Q: The target is large ribosomal subunit protein uL24 from Cyanobacteriota: MAGRKSSTPTRHKMHVKTGDTVQVISGRDKGKVGEVIKTLPKSSKVVVKDVNIRTKHVKPQQEGESGQIQTFEAPIHSSNVMHYSEKEKVASRIGYQLTEDGRKVRVLKKTGEVID

The starting nanobody, numbered sequentially, is: QVQLVETGGGLVQAGGSLRLSCAASGRTDGILTMAWFRQAPGTEREFVALIDVYGVTEYADSVKGRFVISRDNDKNMAYLQMNSLKSEDTAIYYCGALRIYYGSSTGKRKTKEYWGQGTQVTVSS

Structure prediction before any mutation:
């Protein structure tokens, strides 16, 4: 039964993917639900739509009056989000199950939803 | 609707210091960022400094190391401490605020910029 030790233990880190729906579970944006725009694996961070909105100065282009202070979504640590079921309105940890053809897919533990 | 009032401008000798204050009133919920811009005669309004609600700052290169922006979120105040003033710092200084809000069920993030009337800073040699 040595094959069971080869399960993929490292997949639990950074298991959030671009396109996933997540809820912020801590910090100033706690409770917000949004889509993951991108992931930053080197720092274990994610960028989530409408979460952690910051500003920056952008050099004027002589085109308009205002708009030199722009907003953007700044990264947050992936530990601050949890997968979210919009159907059931609940945050959930993920698990895995095998399809009939043997592929491993992500599922929401609380709802059974396959998210792959 | 946000009103911004600058105070603290005036005449100061080169090498001196001055502290500007900006008070925000009205619909101050959702003010994410407060900023200072300046405009000298015959020039375009230029960025000086900004500070967001988290305390993160940005400065124009021309003022780095001499100016310090700060804010008091409870009082809706922003401050600009200006040290080692030079004649080229002479300008009208404008306080700005960026407010963000969301439409009801439209959900779209919206921004609105507000500006004060400005306060004159004159640095004499």
């Amino acid at each position: 039964m040595a094959g069971r030790k080869s399960s993929t233990p490292t997949r639990h880190k950074m298991h959030v993917k671009t396109g996933d729906t997540v809820q912020v579970i801590s910090g100033r944006d706690k409770g917000k639900v949004g889509e993951v725009i991108k992931t930053l694996p080197k720092s274990s961070k994610v960028v989530v739509k409408d979460v952690n909105i910051r500003t920056k100065h952008v050099k004027p282009q002589q085109e308009g009056e205002s708009g030199q202070i722009q907003t953007f979504e700044a990264p947050i640590h992936s530990s601050n989000v949890m997968h979210y079921s919009e159907k059931e309105k609940v945050a959930s940890r993920i698990g895995y199950q095998l399809t009939e053809d043997g592929r491993k897919v992500r599922v929401l533990k609380k709802t059974g939803e396959v998210i792959d | 609707q946000v009103q911004l009032v600058e105070t603290g401008g005036g005449l100061v000798q080169a090498g001196g210091s001055l502290r500007l204050s900006c008070a925000a009133s009205g619909r101050t919920d959702g003010i994410l960022t407060m900023a200072w811009f300046r405009q000298a005669p015959g020039t375009e309004r230029e960025f000086v400094a900004l500070i967001d609600v988290y305390g993160v700052t940005e400065y124009a290169d021309s003022v780095k190391g001499r100016f310090v922006i700060s804010r008091d979120n409870d009082k809706n105040m922003a401050y600009l401490q200006m040290n080692s003033l030079k004649s080229e710092d002479t300008a009208i200084y404008y306080c700005g605020a960026l407010r963000i809000y969301y439409g009801s069920s439209t959900g779209k993030r919206k921004t609105k910029e507000y500006w004060g009337q400005g306060t004159q800073v004159t640095v004499s040699s």

A: Every structure and binding outcome here is computed, not measured.

Q: Binder L50 rests against target H57 and I69, D52 grazes R54 and T55, E58 hydrogen-bonds to H57's backbone, and Y102 meets D50. Does L50H+D52N+E58D+Y102K improve predicted affinity?

A: No, predicted affinity drops sharply. No reliable pose emerges, and the mutations cannot be judged separately.

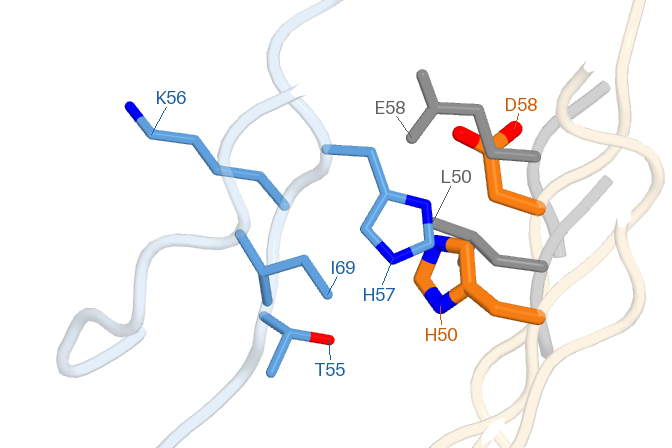
L50H and E58D near target T55, K56, H57 and I69, with old side chains gray, new ones orange and target residues blue. The close-ups each come from a single predicted structure, whose polar contacts are dashed; the text counts only contacts that most of the models share.

Q: Binder L32, in CDR1, lies against target I53 and T55. Is L32F expected to keep, gain or lose binding?

A: It is likely to gain, and becomes the incumbent. F32 keeps those contacts and adds target R54, probably because the ring covers more of that strand. Elsewhere, binder I100 now meets target T71, and E113 bonds to I69's backbone.

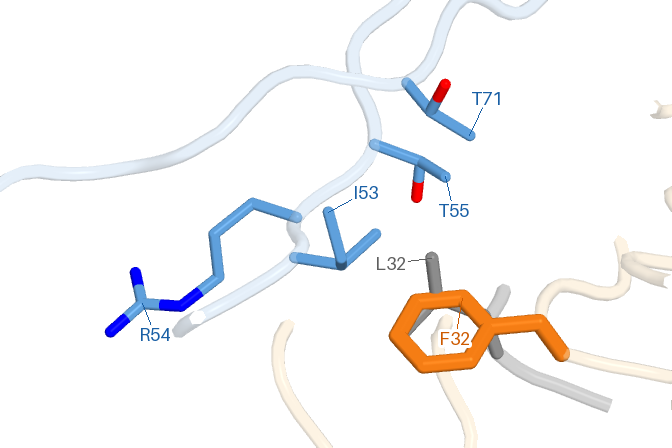
L32F with target I53, R54, T55 and T71.

Q: Binder T33 hydrogen-bonds to target T55, Y54 touches R28, E58 bonds to H57, and R109 forms salt bridges with D50 and E73. How would you classify binding for T33I+Y54T+E58R+R109L?

A: Greatly decreased in the prediction, with no dependable pose. Isoleucine and leucine cannot supply the hydrogen bond and salt bridges they replace, which may contribute.

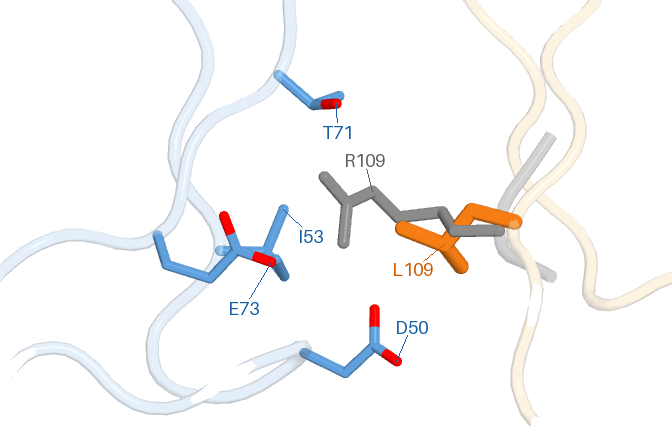
R109L overlaid on the earlier pose, with target D50, I53, T71 and E73.

Q: Binder I100, in CDR3, leans on target T71. If we change it along with T33, Y54 and R109, in T33D+Y54F+I100F+R109N, should we expect improvement?

A: No, expect a steep decline. The pose is again uncertain. Losing arginine's charge beside the target's acidic pair is one possible cause.

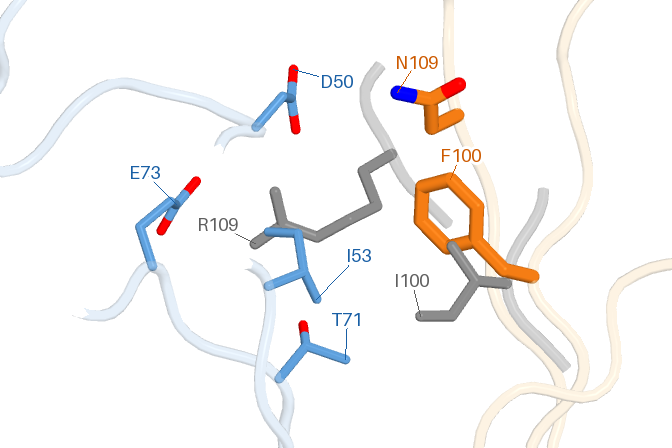
R109N and I100F overlaid on the earlier pose, with target D50, I53, T71 and E73.

Q: In CDR3, binder Y101 and K112 lack steady contacts, Y102 skims target D50, and E113 bonds to I69's backbone. Does Y101W+Y102R+K112Y+E113M raise predicted affinity?

A: No, it falls heavily, with no convincing pose. These sparse contacts do not explain why.

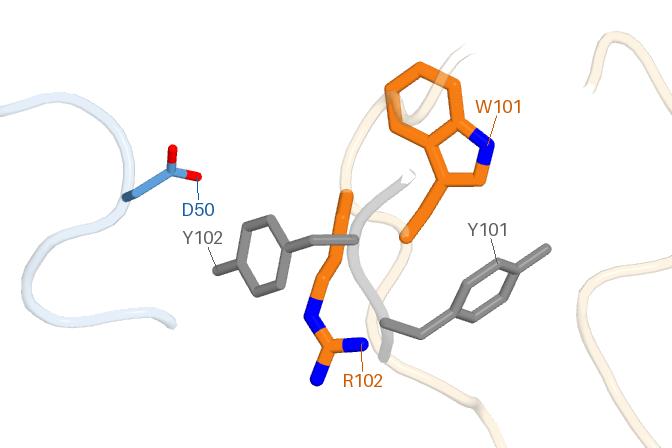
Y102R and Y101W overlaid on the earlier pose, with target D50.

Q: Binder A35 and L98 brush target I69, while E58 meets H57 and I100 meets T71. Should A35S+E58N+L98M+I100W keep, gain or lose binding?

A: It is likely to lose a great deal, and finds no trustworthy pose. Tryptophan may crowd the strand, but its effect is not isolated.

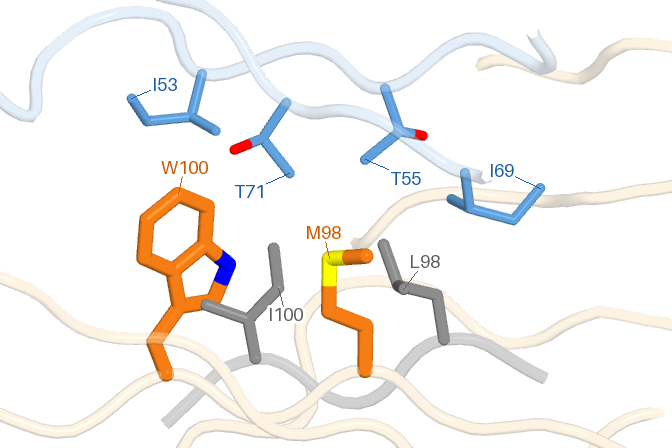
I100W and L98M with target I53, T55, I69 and T71.

Q: Binder L50, in CDR2, now contacts target K56 and H57, with Y54 at R28, L98 near I69 and I100 on T71. How does L50G+Y54F+L98I+I100L affect binding?

A: Predicted binding is much decreased. F54 retains target R28 and I98 meets I69, but G50 loses steady contact and L100 leaves T71. Reduced hydrophobic coverage plausibly outweighs what remains.

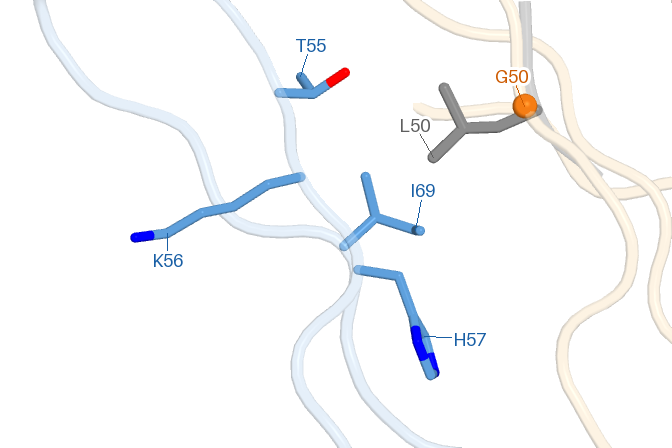
L50G with target T55, K56, H57 and I69.

Q: Binder D52, in CDR2, only grazes target R54 and T55. Should we expect D52E to help?

A: No, expect no meaningful change, so the incumbent stays. The longer E52 forms a salt bridge with target R54 and hydrogen-bonds to T55. Binder L50 loses target H57 and E113 loses its backbone bond, perhaps offsetting those gains.

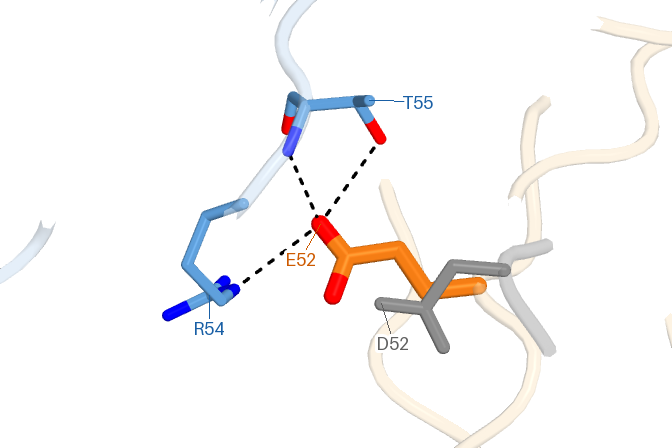
D52E with target R54 and T55.

Q: Binder I100 sits against target T71. Does I100T improve predicted affinity?

A: No, it drops. T100 makes no steady contact, and binder F32 loses target T55. The smaller, polar side chain probably fills this space less well.

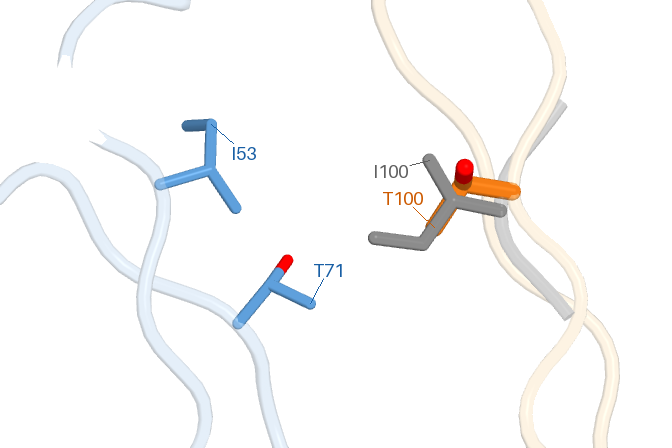
I100T with target I53 and T71.

Q: Binder T33, in CDR1, touches and hydrogen-bonds to target T55. Is T33Q expected to keep, gain or lose binding?

A: It is likely to lose heavily. Q33 preserves those interactions, but binder F37 loses target H57 and I69, and L50 loses K56. The longer side chain may shift the neighbouring surface out of fit.

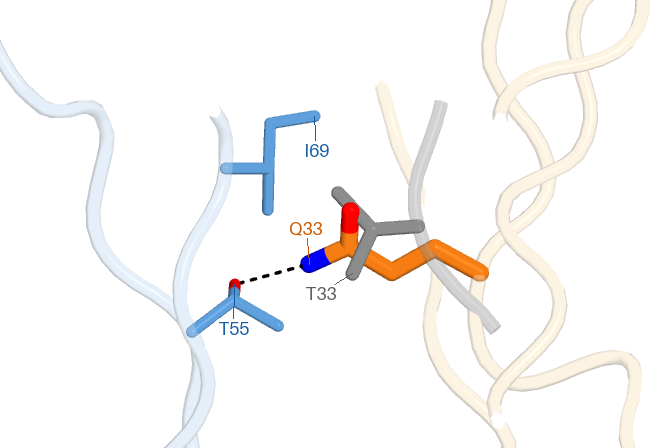
T33Q with target T55 and I69.

Q: Returning to binder D52, at the fringe of target R54 and T55, how would you classify D52F?

A: Predicted binding is strongly decreased, without a credible pose. Since glutamate is tolerated, this polar site seems to suit an acid better than a bulky ring.

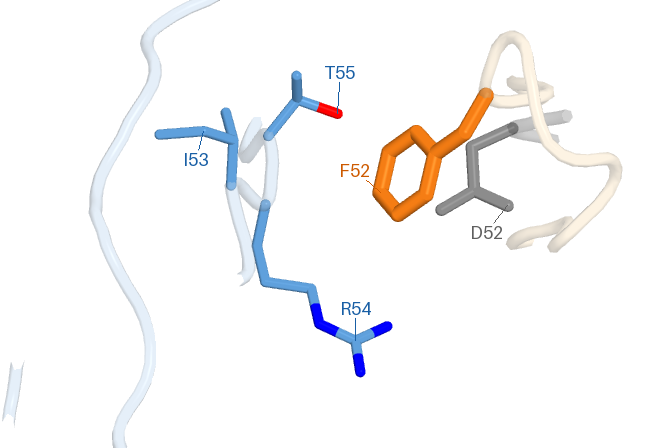
D52F with target I53, R54 and T55.

Q: Binder D52 is near target R54, Y54 touches R28, G103 has no steady partner, and E113 bonds to I69's backbone. Should we expect improvement from D52E+Y54F+G103D+E113M?

A: Yes, improvement is expected, and this becomes the incumbent. E52 engages target R54 and T55, F54 keeps R28, and D103 has no steady contact. M113 and framework F47 settle against target I69, while binder V56 reaches R54. Better burial of I69 may help, but no single mutation earns the credit, and D52E alone is neutral.

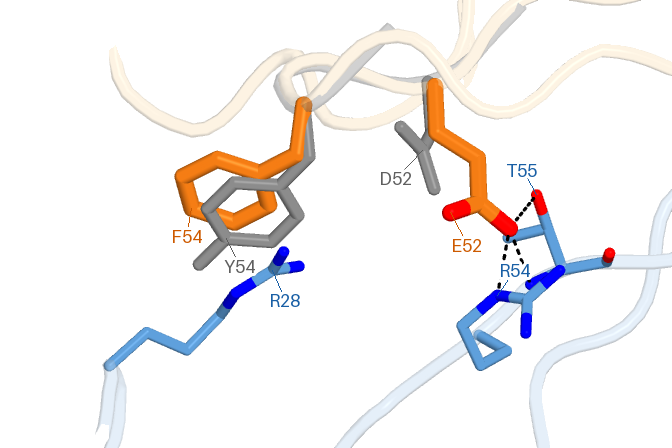
D52E and Y54F with target R28, R54 and T55.

Q: Binder F54 lies against target R28. Does the reversal F54Y improve predicted affinity?

A: No, it holds steady, and F54 stays. Either ring contacts target R28, so the hydroxyl seems to matter little.

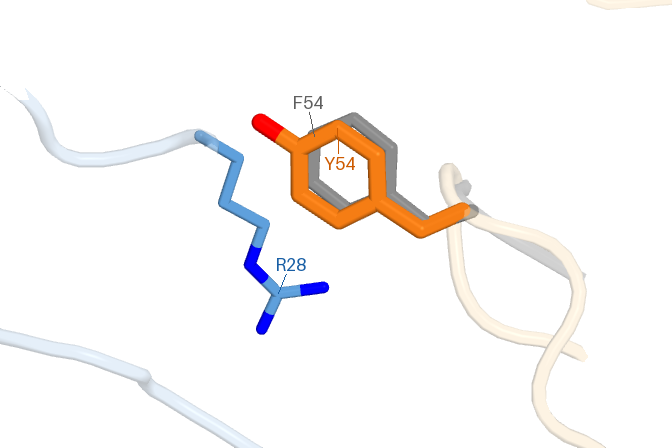
F54Y with target R28.

Q: Binder T33 meets target T55, L50 meets K56 and I69, V56 meets R54, and I100 meets T71. Should T33S+L50M+V56I+I100L keep, gain or lose binding?

A: It is likely to lose. S33, M50 and I56 preserve their contacts, but L100 only skims target I53 and T71. That looser fit is a suspect, though not tested alone.

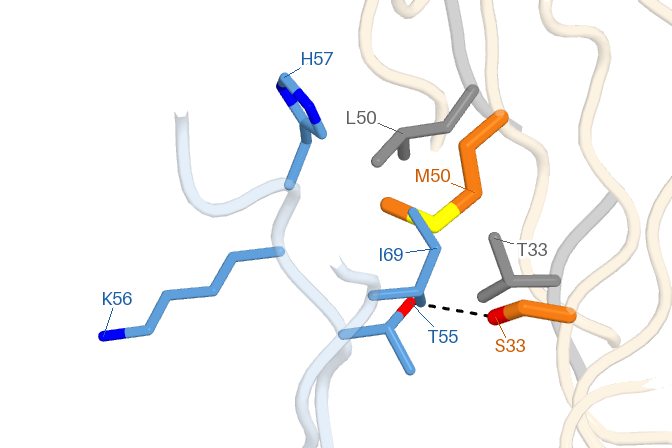
L50M and T33S with target T55, K56, H57 and I69.

Q: Binder V56, in CDR2, touches target R54. How would you classify V56Q?

A: Predicted binding is essentially unchanged. Q56 still touches target R54, suggesting that polarity is tolerated here.

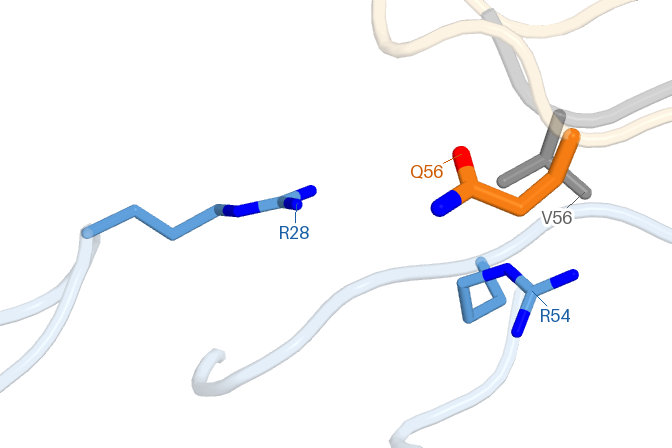
V56Q with target R28 and R54.

Q: If that same valine beside target R54 undergoes V56I, should we expect improvement?

A: No, expect little change. I56 makes the same contact, so extra bulk apparently adds nothing, and the incumbent keeps V56.

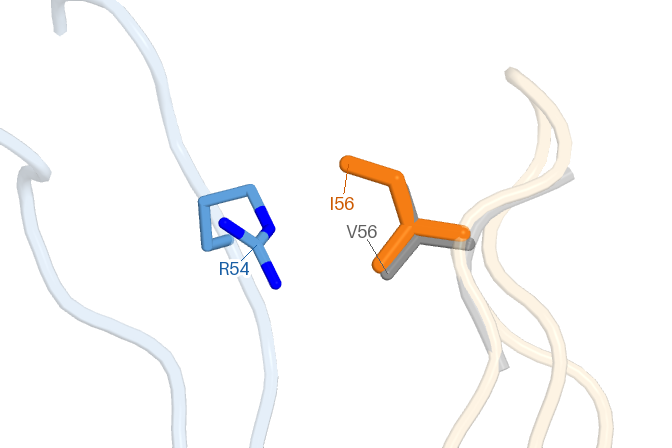
V56I with target R54.

Q: Binder L98, in CDR3, lightly touches target T55, I69 and T71. Does L98S improve predicted affinity?

A: No, it declines. S98 grazes only target I69, while binder F32 loses T55 and E52 loses a hydrogen bond to it. Leucine may support its neighbours despite little direct contact.

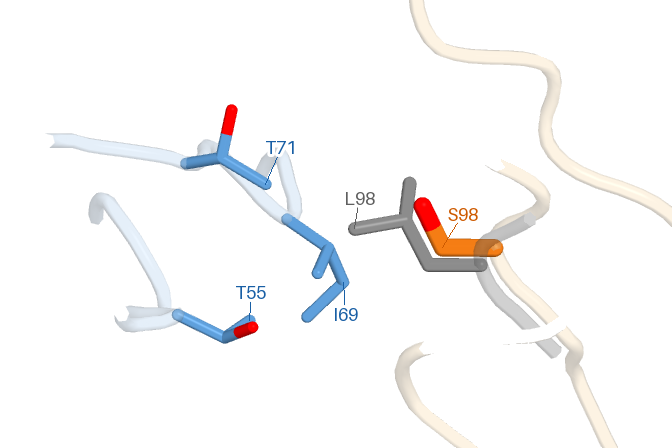
L98S with target T55, I69 and T71.

Q: Binder F32 spans target I53 to T55, L50 meets K56 and I69, F54 meets R28, and R109 bridges D50 and E73. Is F32L+L50I+F54M+R109Y expected to keep, gain or lose binding?

A: It is likely to lose substantially. I50 and M54 keep their partners, but L32 retains only target I53. Y109 touches target D50 without the salt bridges or arginine's hydrogen bond to T71. Both losses probably contribute.

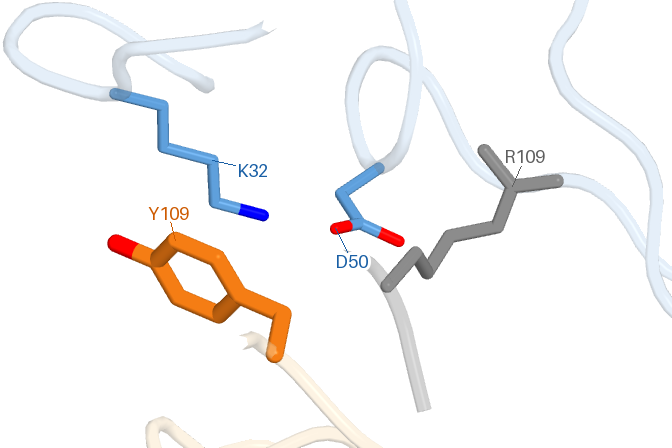
R109Y with the old binder overlaid on the new pose, beside target K32 and D50.

Q: Which design is best overall?

A: The incumbent carrying L32F+D52E+Y54F+G103D+E113M. It is predicted to be far better than the start, with a moderately confident interface.

Its sequence is: QVQLVETGGGLVQAGGSLRLSCAASGRTDGIFTMAWFRQAPGTEREFVALIEVFGVTEYADSVKGRFVISRDNDKNMAYLQMNSLKSEDTAIYYCGALRIYYDSSTGKRKTKMYWGQGTQVTVSS

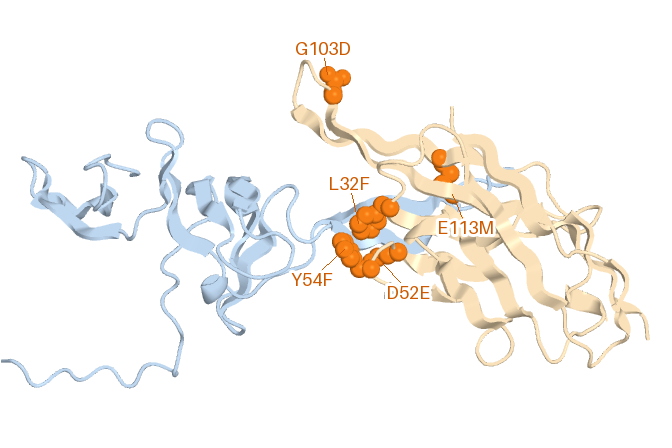
The final complex, target pale blue and binder pale orange, with side chains that differ from the start as orange spheres.

Q: What does this target want from a binder?

A: The predictions favor close coverage of the target strands from I53 to H57 and around I69 and T71. That means an aromatic ring at binder 32, a small hydrogen-bonding threonine at 33, leucine at 98 and isoleucine at 100. Hydrophobic binder residues F37, F47, L50 and M113 surround target I69.

They also favor complementary charges, with an acid at binder 52 facing target R54 and arginine at 109 facing D50 and E73. Binder E58 bonds to target H57's backbone. Every mutant replacing E58 or R109 fares much worse, though neither is changed alone. There is more freedom at binder 54, which accepts phenylalanine or tyrosine, and at 56, which accepts valine, isoleucine or glutamine.

The predictions argue against glutamine at binder 33, phenylalanine at 52, and small polar replacements at 98 or 100.